The starting design was a 93-residue minibinder that lay with its third and fourth helices against the regulatory protein RecX from a Gammaproteobacteria bacterium.

Target sequence: MAKSGEKIRLSAMNFLARREHSYKEVVFKLRKRFEDSDAQIIEEADRLRSEGLQSDYRMASEYIHFRSKRGVGPKKIKAELRVKGVSARLVEQAFSESGVDWELVLETVIKKKTSQDGFALDTLETKHKVMTFLQKRGFEPDQIRNFIRH

Starting binder sequence: MDVEEIFRLMRELLSLDVKDFEEKRRIAEELKEVVSRALSKNSLDPIEREQYEALYSILKILEGERDEELIKPFRTQLSRILKFLKRRAEERR

Folding the sequences together gives this model.
């Protein structure tokens, strides 16, 4: 059991070396690699978390940054983090402390959309189309208002 | 505390051959001391503090570790932490 725990720990360290992971992600990946080892998997995941080598907060911070760069809005990112097992409290904390310039992200996404579709934001129809698009990407209505309304 | 001293020591540590165990221990011990001083101050934002705490944990493991297979993933994590902290420092300017 001590030898299998060392292999489980090494495997988890290799996952974490490539990027931050949530606790749920680490356990999931370990279960795929090590059958009949659930007690040891939980023990090693708990140990990594207590050592600070795994952190839901760091994973959330990195994920927010990564998804924002791809033009994904806060509502969708929060939902994705919840699915990945990050608590609602930690999701809100990571967002409040992220430092992401959501106005710049939104501006970039709008410019890309209008350029790709070949229209200007100058009619009710084009403004509504962009608003719908942005809501589907996870932006909140109050964030959109500043760029669509006038 | 000198953020530049931490970066210099991290680069020095990452430049070592994996088998340079005694120099690794020496640098890790020195770096751990500087990081500990940074953690004792109230100047770090929350995500930077998390990164420095992870760095400290890695250094504590690395200073005595001689298993090359275990050293490698920890060195990769150090490299990621260094890149994060350097980007964060540039954003503060």
């Amino acid at each position: 059991m001590a030898k299998s725990g060392e292999k489980i720990r090494l495997s988890a360290m290799n996952f974490l070396a490539r990027r931050e992971h949530s606790y749920k992600e680490v356990v999931f990946k370990l279960r795929k690699r090590f059958e009949d080892s659930d007690a040891q998997i939980i023990e090693e995941a708990d140990r990594l978390r207590s050592e600070g080598l795994q952190s839901d907060y760091r994973m959330a911070s990195e994920y927010i940054h990564f998804r924002s760069k791809r033009g994904v809005g806060p509502k969708k990112i929060k939902a994705e983090l919840r699915v990945k097992g990050v608590s609602a409290r930690l999701v809100e904390q990571a967002f409040s402390e992220s430092g992401v310039d959501w106005e710049l992200v939104l501006e970039t996404v709008i410019k890309k959309k209008t350029s790709q579709d070949g229209f200007a934001l100058d009619t009710l129809e084009t403004k509504h189309k962009v608003m719908t698009f942005l809501q589907k990407r996870g932006f909140e209505p109050d964030q959109i208002r500043n760029f669509i309304r006038h | 505390m000198d953020v530049e001293e931490i970066f210099r020591l991290m680069r020095e540590l990452l430049s070592l051959d994996v088998k340079d165990f005694e120099e690794k221990r020496r640098i890790a011990e020195e770096l751990k001391e500087v990081v500990s001083r940074a953690l004792s101050k109230n100047s770090l934002d929350p995500i930077e503090r998390e990164q420095y705490e992870a760095l400290y944990s890695i250094l504590k493991i690395l200073e005595g570790e001689r298993d090359e297979e275990l050293i490698k993933p920890f060195r990769t994590q150090l490299s990621r932490i260094l890149k994060f902290l350097k980007r964060r420092a540039e954003e503060r300017r």

All structures and outcomes described here are computational predictions, and none has been checked by experiment.

On binder helix 3, Pro46 and Ile47 rested against target Tyr57, while Glu50 formed a salt bridge with target Arg58 and a hydrogen bond with target Ser55. Binder helix 4 ran along the target helix bearing Leu10, Met13 and Ala17, and its Arg80 paired with the target's Glu20 and Glu62. Each new design was made from, and compared with, the best so far, called the incumbent.

## Design 1: Ile61→Val + Arg80→Pro

Ile61→Val + Arg80→Pro, in helices 3 and 4, was far inferior to the starting design by the score. Ile61 had only grazed target Arg9 and Leu53, whereas Arg80 had supplied salt bridges and a hydrogen bond to the target's Leu16 backbone. The variant could not be placed reliably on the target. Proline removes the charge and tends to disrupt helices, making it the likelier cause, although the pair did not separate the effects.

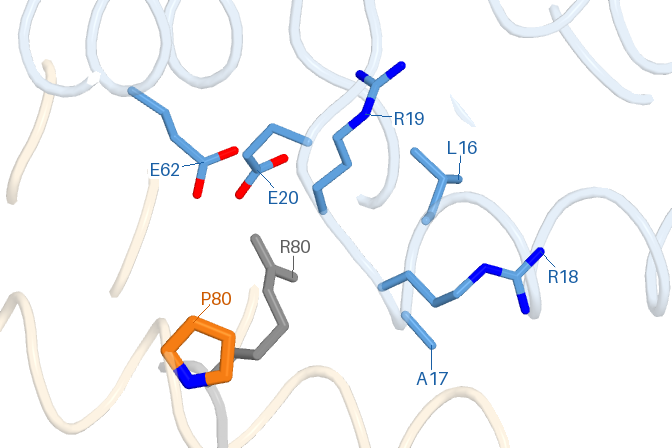
Arg80→Pro overlaid on the earlier pose, with the old side chain gray, the new one orange and target residues, including Leu16, Glu20 and Glu62, blue. Here and below, any dashes link polar atoms that lie close in one sampled model; the discussion ignores those that don't recur across predictions.

## Design 2: Ala54→Met

With Ala54→Met in helix 3, predicted affinity rose, and this design became the incumbent. Alanine had scarcely reached target Gly52, Leu53 and Arg58, but methionine lay against Arg58. Arginine has a hydrocarbon stem beneath its charged tip, which a long, flexible side chain can cover. That gain apparently outweighed the contacts lost between binder Ile47 and target Tyr57, and between binder Ile58 and target Leu53.

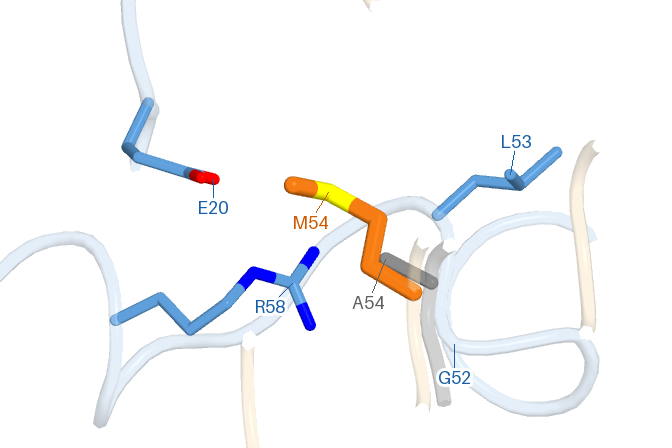
Ala54→Met beside target Gly52, Leu53 and Arg58.

## Design 3: Glu50→Val

Glu50→Val, also in helix 3, was predicted to be strongly deleterious and was discarded. Glutamate had leaned on target Tyr57 and Arg58 while pairing with the arginine's charge, and without it no dependable binding mode emerged. Short, uncharged valine cannot form that salt bridge, which probably helped anchor the helix.

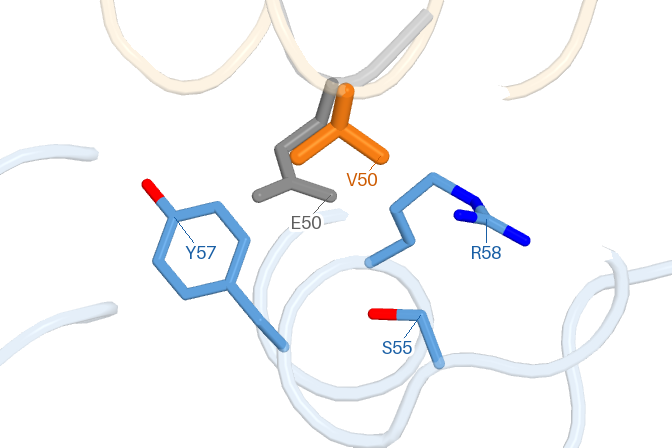
Glu50→Val overlaid on the earlier pose, with target Ser55, Tyr57 and Arg58.

## Design 4: Pro73→His

The helix 4 substitution Pro73→His greatly underperformed the incumbent in silico. Proline had sat against target Met13, whereas with histidine the binder's placement became uncertain. The compact, nonpolar ring may fit where a larger one cannot, or proline may set the local backbone shape.

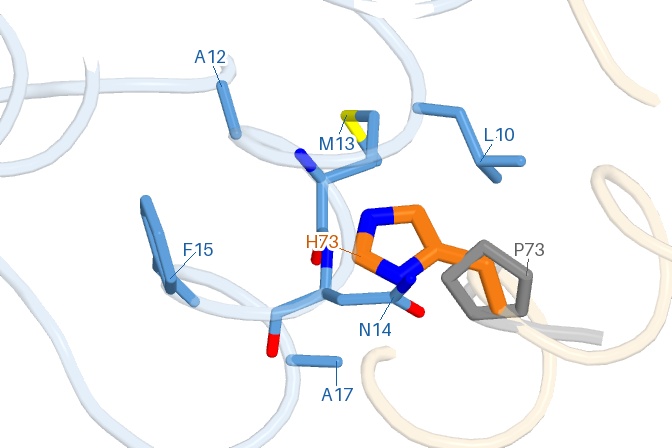
Pro73→His overlaid on the earlier pose, near target Leu10, Met13 and Asn14.

## Design 5: Gln77→Glu

Predicted affinity fell sharply with Gln77→Glu in helix 4, and the incumbent stood. Glutamine had touched target Leu16 and Ala17 and hydrogen-bonded to the Leu16 backbone. The variant gave no convincing complex. Glutamate has nearly the same shape, but it cannot donate a hydrogen bond to a backbone carbonyl, and its charge would probably be costly to bury.

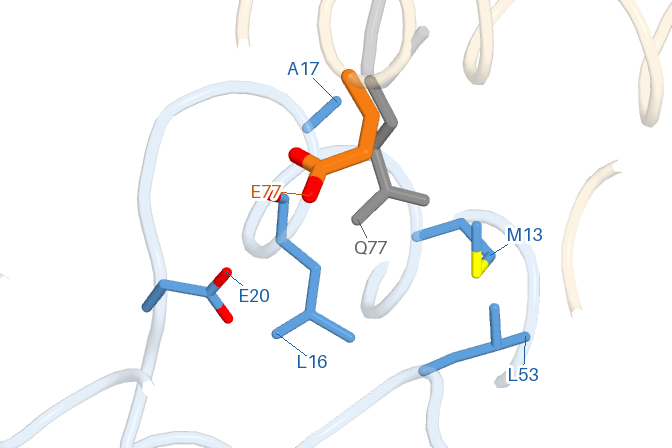
Gln77→Glu overlaid on the earlier pose, near target Leu16, Ala17 and Glu20.

## Design 6: Ile61→Arg

The predicted effect of Ile61→Arg in helix 3 was negative, so isoleucine stayed. In the incumbent it had made a nonpolar contact with target Leu53. Arginine instead formed a salt bridge with target Glu51, but came close to the like charge of target Arg9. Binder Glu50 also lost its bridge to target Arg58, and binder Leu70 left target Leu10. The new ion pair seemingly did not repay these costs.

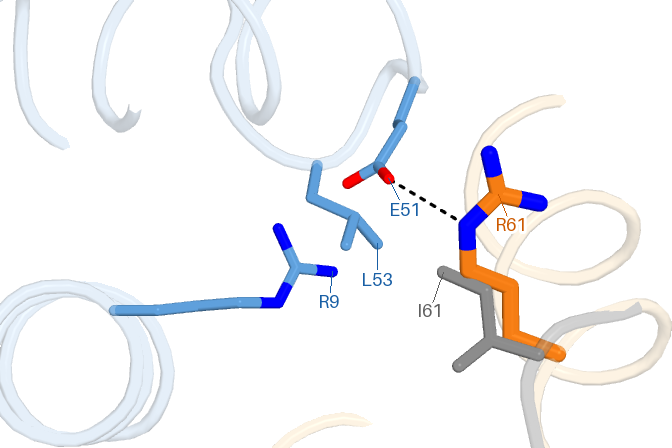
Ile61→Arg among target Arg9, Glu51 and Leu53.

## Design 7: Arg80→Met

Arg80→Met in helix 4 was much inferior to the incumbent by the score. Arginine had lain along target Arg18 and Arg19 and paired with target Glu62, while the methionine variant had no well-defined position. Because methionine is long and suits helices, the result suggested that arginine's charge and hydrogen bonding mattered, apart from any backbone damage by proline in Design 1.

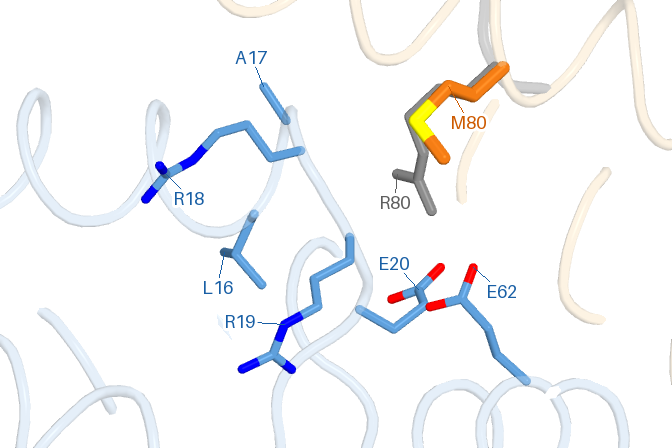
Arg80→Met overlaid on the earlier pose, with target Arg18, Arg19, Glu20 and Glu62.

## Design 8: Leu70→His

Leu70→His, early in helix 4, outperformed the incumbent in silico and was carried forward with Met54. Leucine had contacted target Leu10, whereas histidine met target Glu6 and Met13. A ring that is both flat and polar may suit this boundary between acidic and nonpolar surface, although no new hydrogen bond appeared.

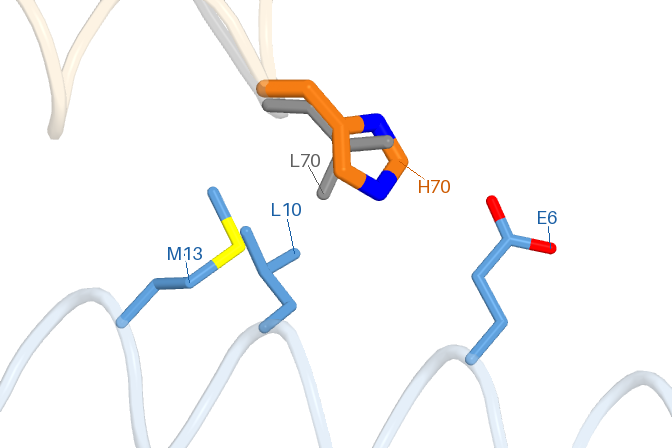
Leu70→His beside target Glu6, Leu10 and Met13.

## Design 9: Met54→Asp + Gln77→Lys

Together, Met54→Asp + Gln77→Lys had a large negative predicted effect, and neither was kept. Met54 in helix 3 had covered target Arg58, and Gln77 in helix 4 had adjoined target Leu16 and Ala17. No trustworthy arrangement was found for the variant. Aspartate may have been too short to replace methionine's packing despite its complementary charge, and lysine may have put a charge against nonpolar surface. Either or both could have been responsible.

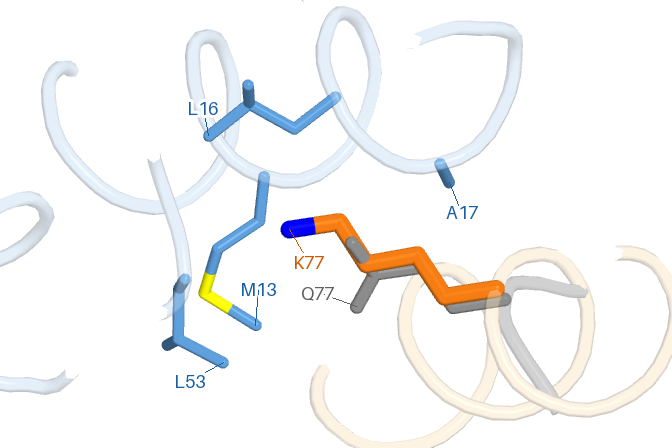
Gln77→Lys overlaid on the earlier pose, near target Met13, Leu16, Ala17 and Leu53.

## Design 10: Met54→Gln

Met54→Gln was predicted to be about neutral, and methionine remained in helix 3. Glutamine preserved the packing against target Arg58 and added a hydrogen bond to it. Elsewhere, binder Ile61 gained contact with target Leu53, while binder Arg80 lost a hydrogen bond to the target's Leu16 backbone. Reach therefore seemed more important than polarity at position 54.

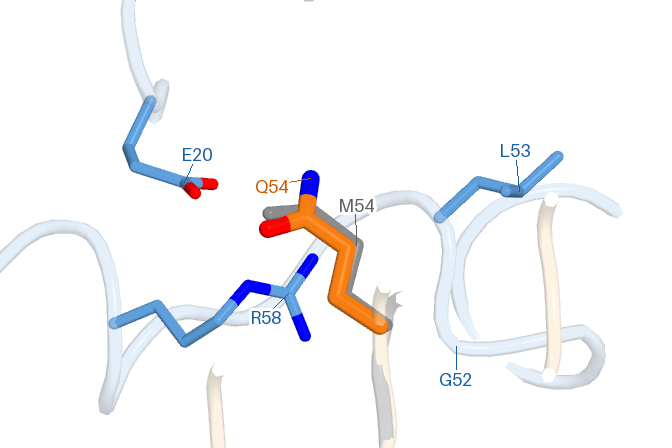
Met54→Gln beside target Gly52, Leu53 and Arg58.

## Design 11: Pro46→Asn + Ser57→Met

The helix 3 pair Pro46→Asn + Ser57→Met was superior by the score, and both joined the incumbent. Pro46 had touched target Glu97; asparagine kept that contact, added a hydrogen bond to it and reached target Tyr57. Binder Met57 exchanged serine's hydrogen bond to the target's Glu51 backbone for packing against target Glu51 and Leu53. Binder Ile47 also regained target Tyr57, Arg58 and Ser61, although binder His70 left target Met13. Helix 3 appeared better seated, but neither substitution could be credited alone.

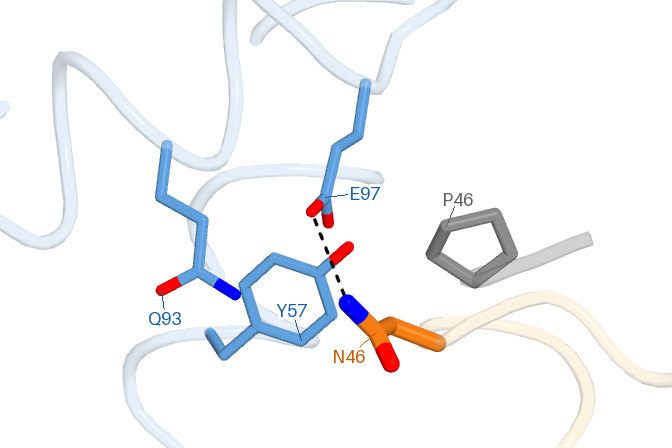
Pro46→Asn with target Tyr57, Gln93 and Glu97.

## Design 12: Ile47→Phe + Glu50→Gln

With Ile47→Phe + Glu50→Gln, predicted affinity fell far below the incumbent's. These helix 3 neighbors had both pressed against target Tyr57 and Arg58, and the variant could not be positioned with any certainty. Glutamine might retain the hydrogen bond to target Ser55 but cannot form the salt bridge with target Arg58. That reading agreed with Design 3, though the bulkier phenylalanine could also have contributed.

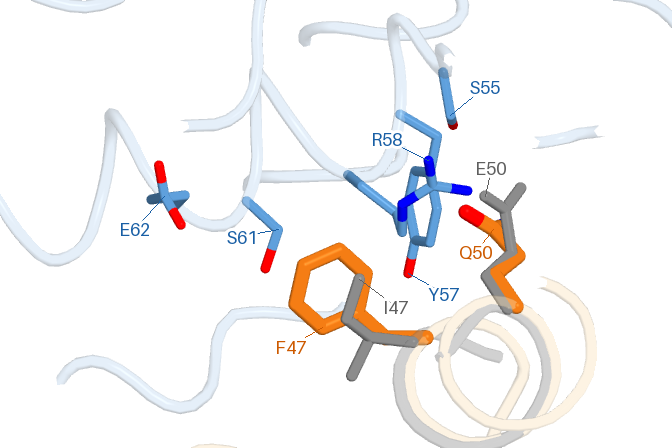
Ile47→Phe + Glu50→Gln overlaid on the earlier pose, with target Ser55, Tyr57, Arg58 and Ser61.

## Design 13: Phe84→Asn

Phe84→Asn, farther along helix 4, underperformed in silico and was dropped. Neither residue made persistent contact with the target. Elsewhere, binder Asp67 approached the like charge of target Glu6, and binder Ile47 lost target Arg58. Binder His70 gained contact with target Glu6, and binder Arg80 a hydrogen bond to the target's Ala17 backbone. These mixed shifts offered no clear explanation; phenylalanine may have supported the binder's own fold.

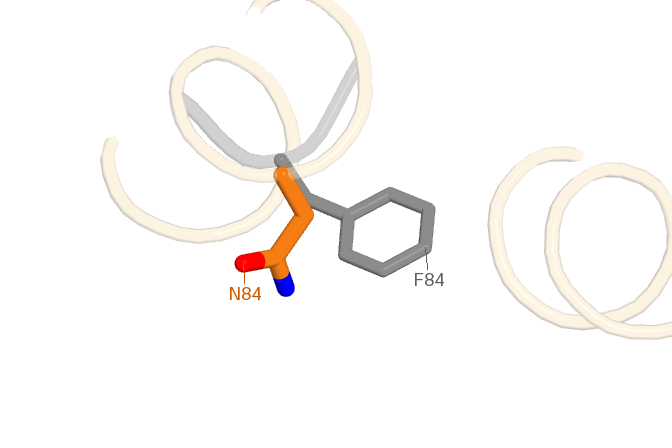
Phe84→Asn, with no target residue near enough to be drawn.

## Design 14: Pro73→Trp

Pro73→Trp was predicted to be highly deleterious, leaving the incumbent unchanged. The helix 4 proline had nestled against target Met13 and Asn14, and tryptophan yielded no credible complex. As with histidine, a larger ring probably crowded the closely apposed helices, although loss of proline's backbone constraint would also fit both results.

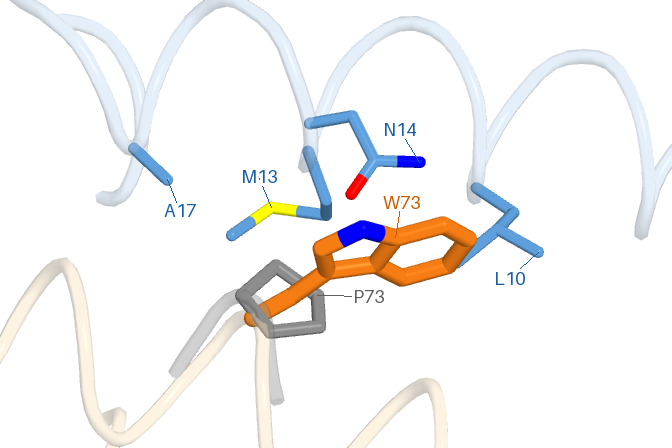
Pro73→Trp overlaid on the earlier pose, near target Leu10, Met13, Asn14 and Ala17.

## Design 15: Asp67→Asn

Asp67→Asn, in the loop before helix 4, left predicted affinity essentially unchanged and was not adopted. Aspartate had no lasting target contact, and asparagine merely brushed target Glu6. Removing a negative charge at this peripheral site apparently relieved little repulsion.

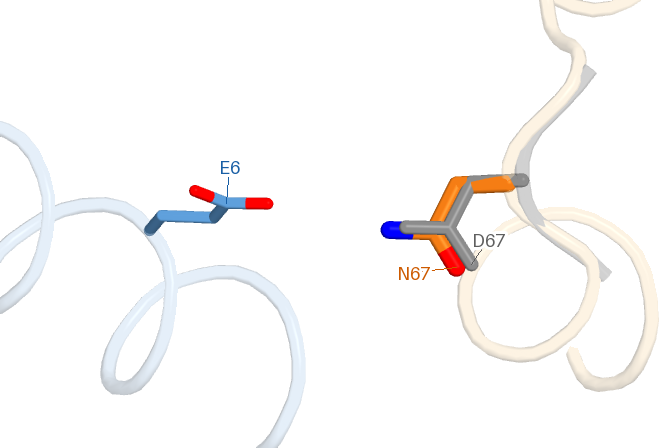
Asp67→Asn near target Glu6.

## Design 16: Ile47→Phe + Asp67→Asn

The combination Ile47→Phe + Asp67→Asn was far inferior by the score and was set aside. In helix 3, phenylalanine met target Tyr57, Arg58 and Ser61, as isoleucine had, while loop position 67 remained without stable contact. However, binder Asn46 lost its packing against target Tyr57 and Glu97, and binder Met57 lost target Leu53. The larger ring may have shifted helix 3, but this design did not isolate it.

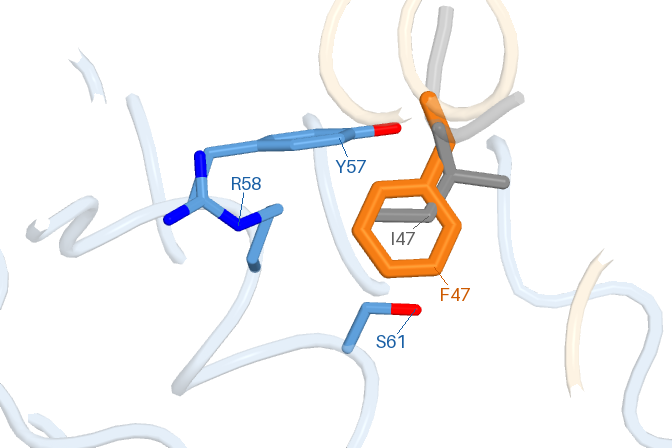
Ile47→Phe in the double substitution, with target Tyr57, Arg58 and Ser61.

## Design 17: Ile47→Phe

Alone, Ile47→Phe had a negative predicted effect, milder than in either pairing, and isoleucine was retained. Phenylalanine again contacted target Tyr57, Arg58 and Ser61, and binder Gln77 gained a hydrogen bond to the target's Leu16 backbone. The contacts thus did not explain the decline; isoleucine's branched shape may simply fit better. The comparison also suggested that Glu50→Gln had added harm in Design 12, and that Asp67→Asn, though neutral alone, had done so in Design 16.

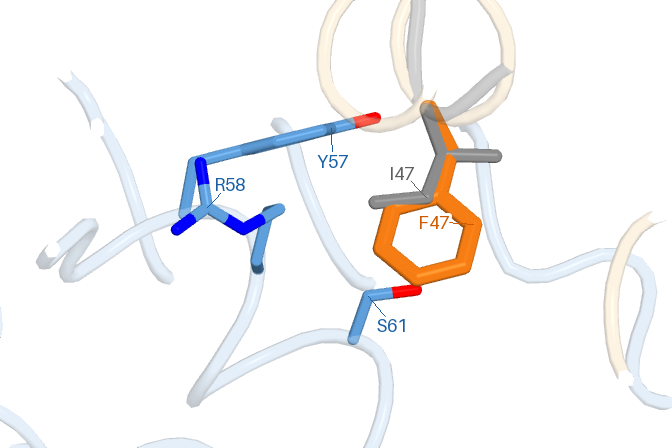
Ile47→Phe alone, with target Tyr57, Arg58 and Ser61.

## The resulting binder

Design 11 was the best overall. It carried Pro46→Asn + Ala54→Met + Ser57→Met + Leu70→His, greatly outperformed the starting design in silico, and had a confidently predicted interface.

Final binder sequence: MDVEEIFRLMRELLSLDVKDFEEKRRIAEELKEVVSRALSKNSLDNIEREQYEMLYMILKILEGERDEEHIKPFRTQLSRILKFLKRRAEERR

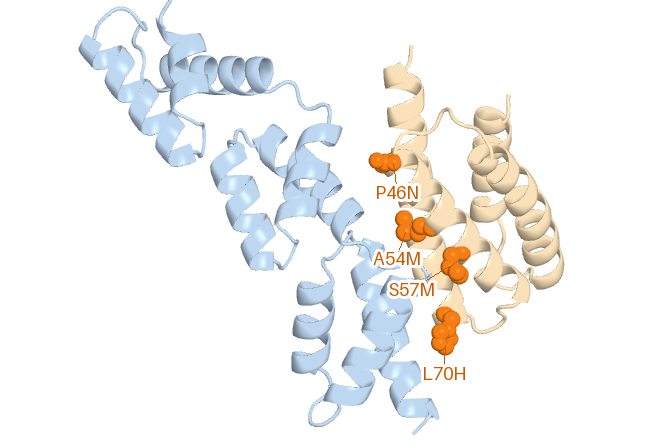
The whole final complex, with the target pale blue, the binder pale orange and the side chains that differ from the start as orange spheres.

On binder helix 3, the predictions favor close coverage of target Tyr57 and Arg58. This means glutamate at position 50 for the salt bridge, isoleucine at 47, and a long, uncharged side chain such as methionine or glutamine at 54. Binder Asn46 and Met57 are favored as a pair, one hydrogen-bonding to target Glu97 and the other covering target Glu51 and Leu53.

On binder helix 4, they favor compact Pro73 against target Met13 and Asn14, Arg80 paired with target Glu62, and histidine at 70, which ended up beside target Leu10. Binder Phe74 and Thr76 also contacted the target but were never varied. Neutral glutamine is preferred at 77, even though it was not among the final design's steady contacts.

The predictions argue against removing the binder's charges at 50 or 80, putting aromatic rings at 47 or 73, introducing charge at 61 or 77, and replacing Phe84 with a small polar residue merely because it lies outside the interface.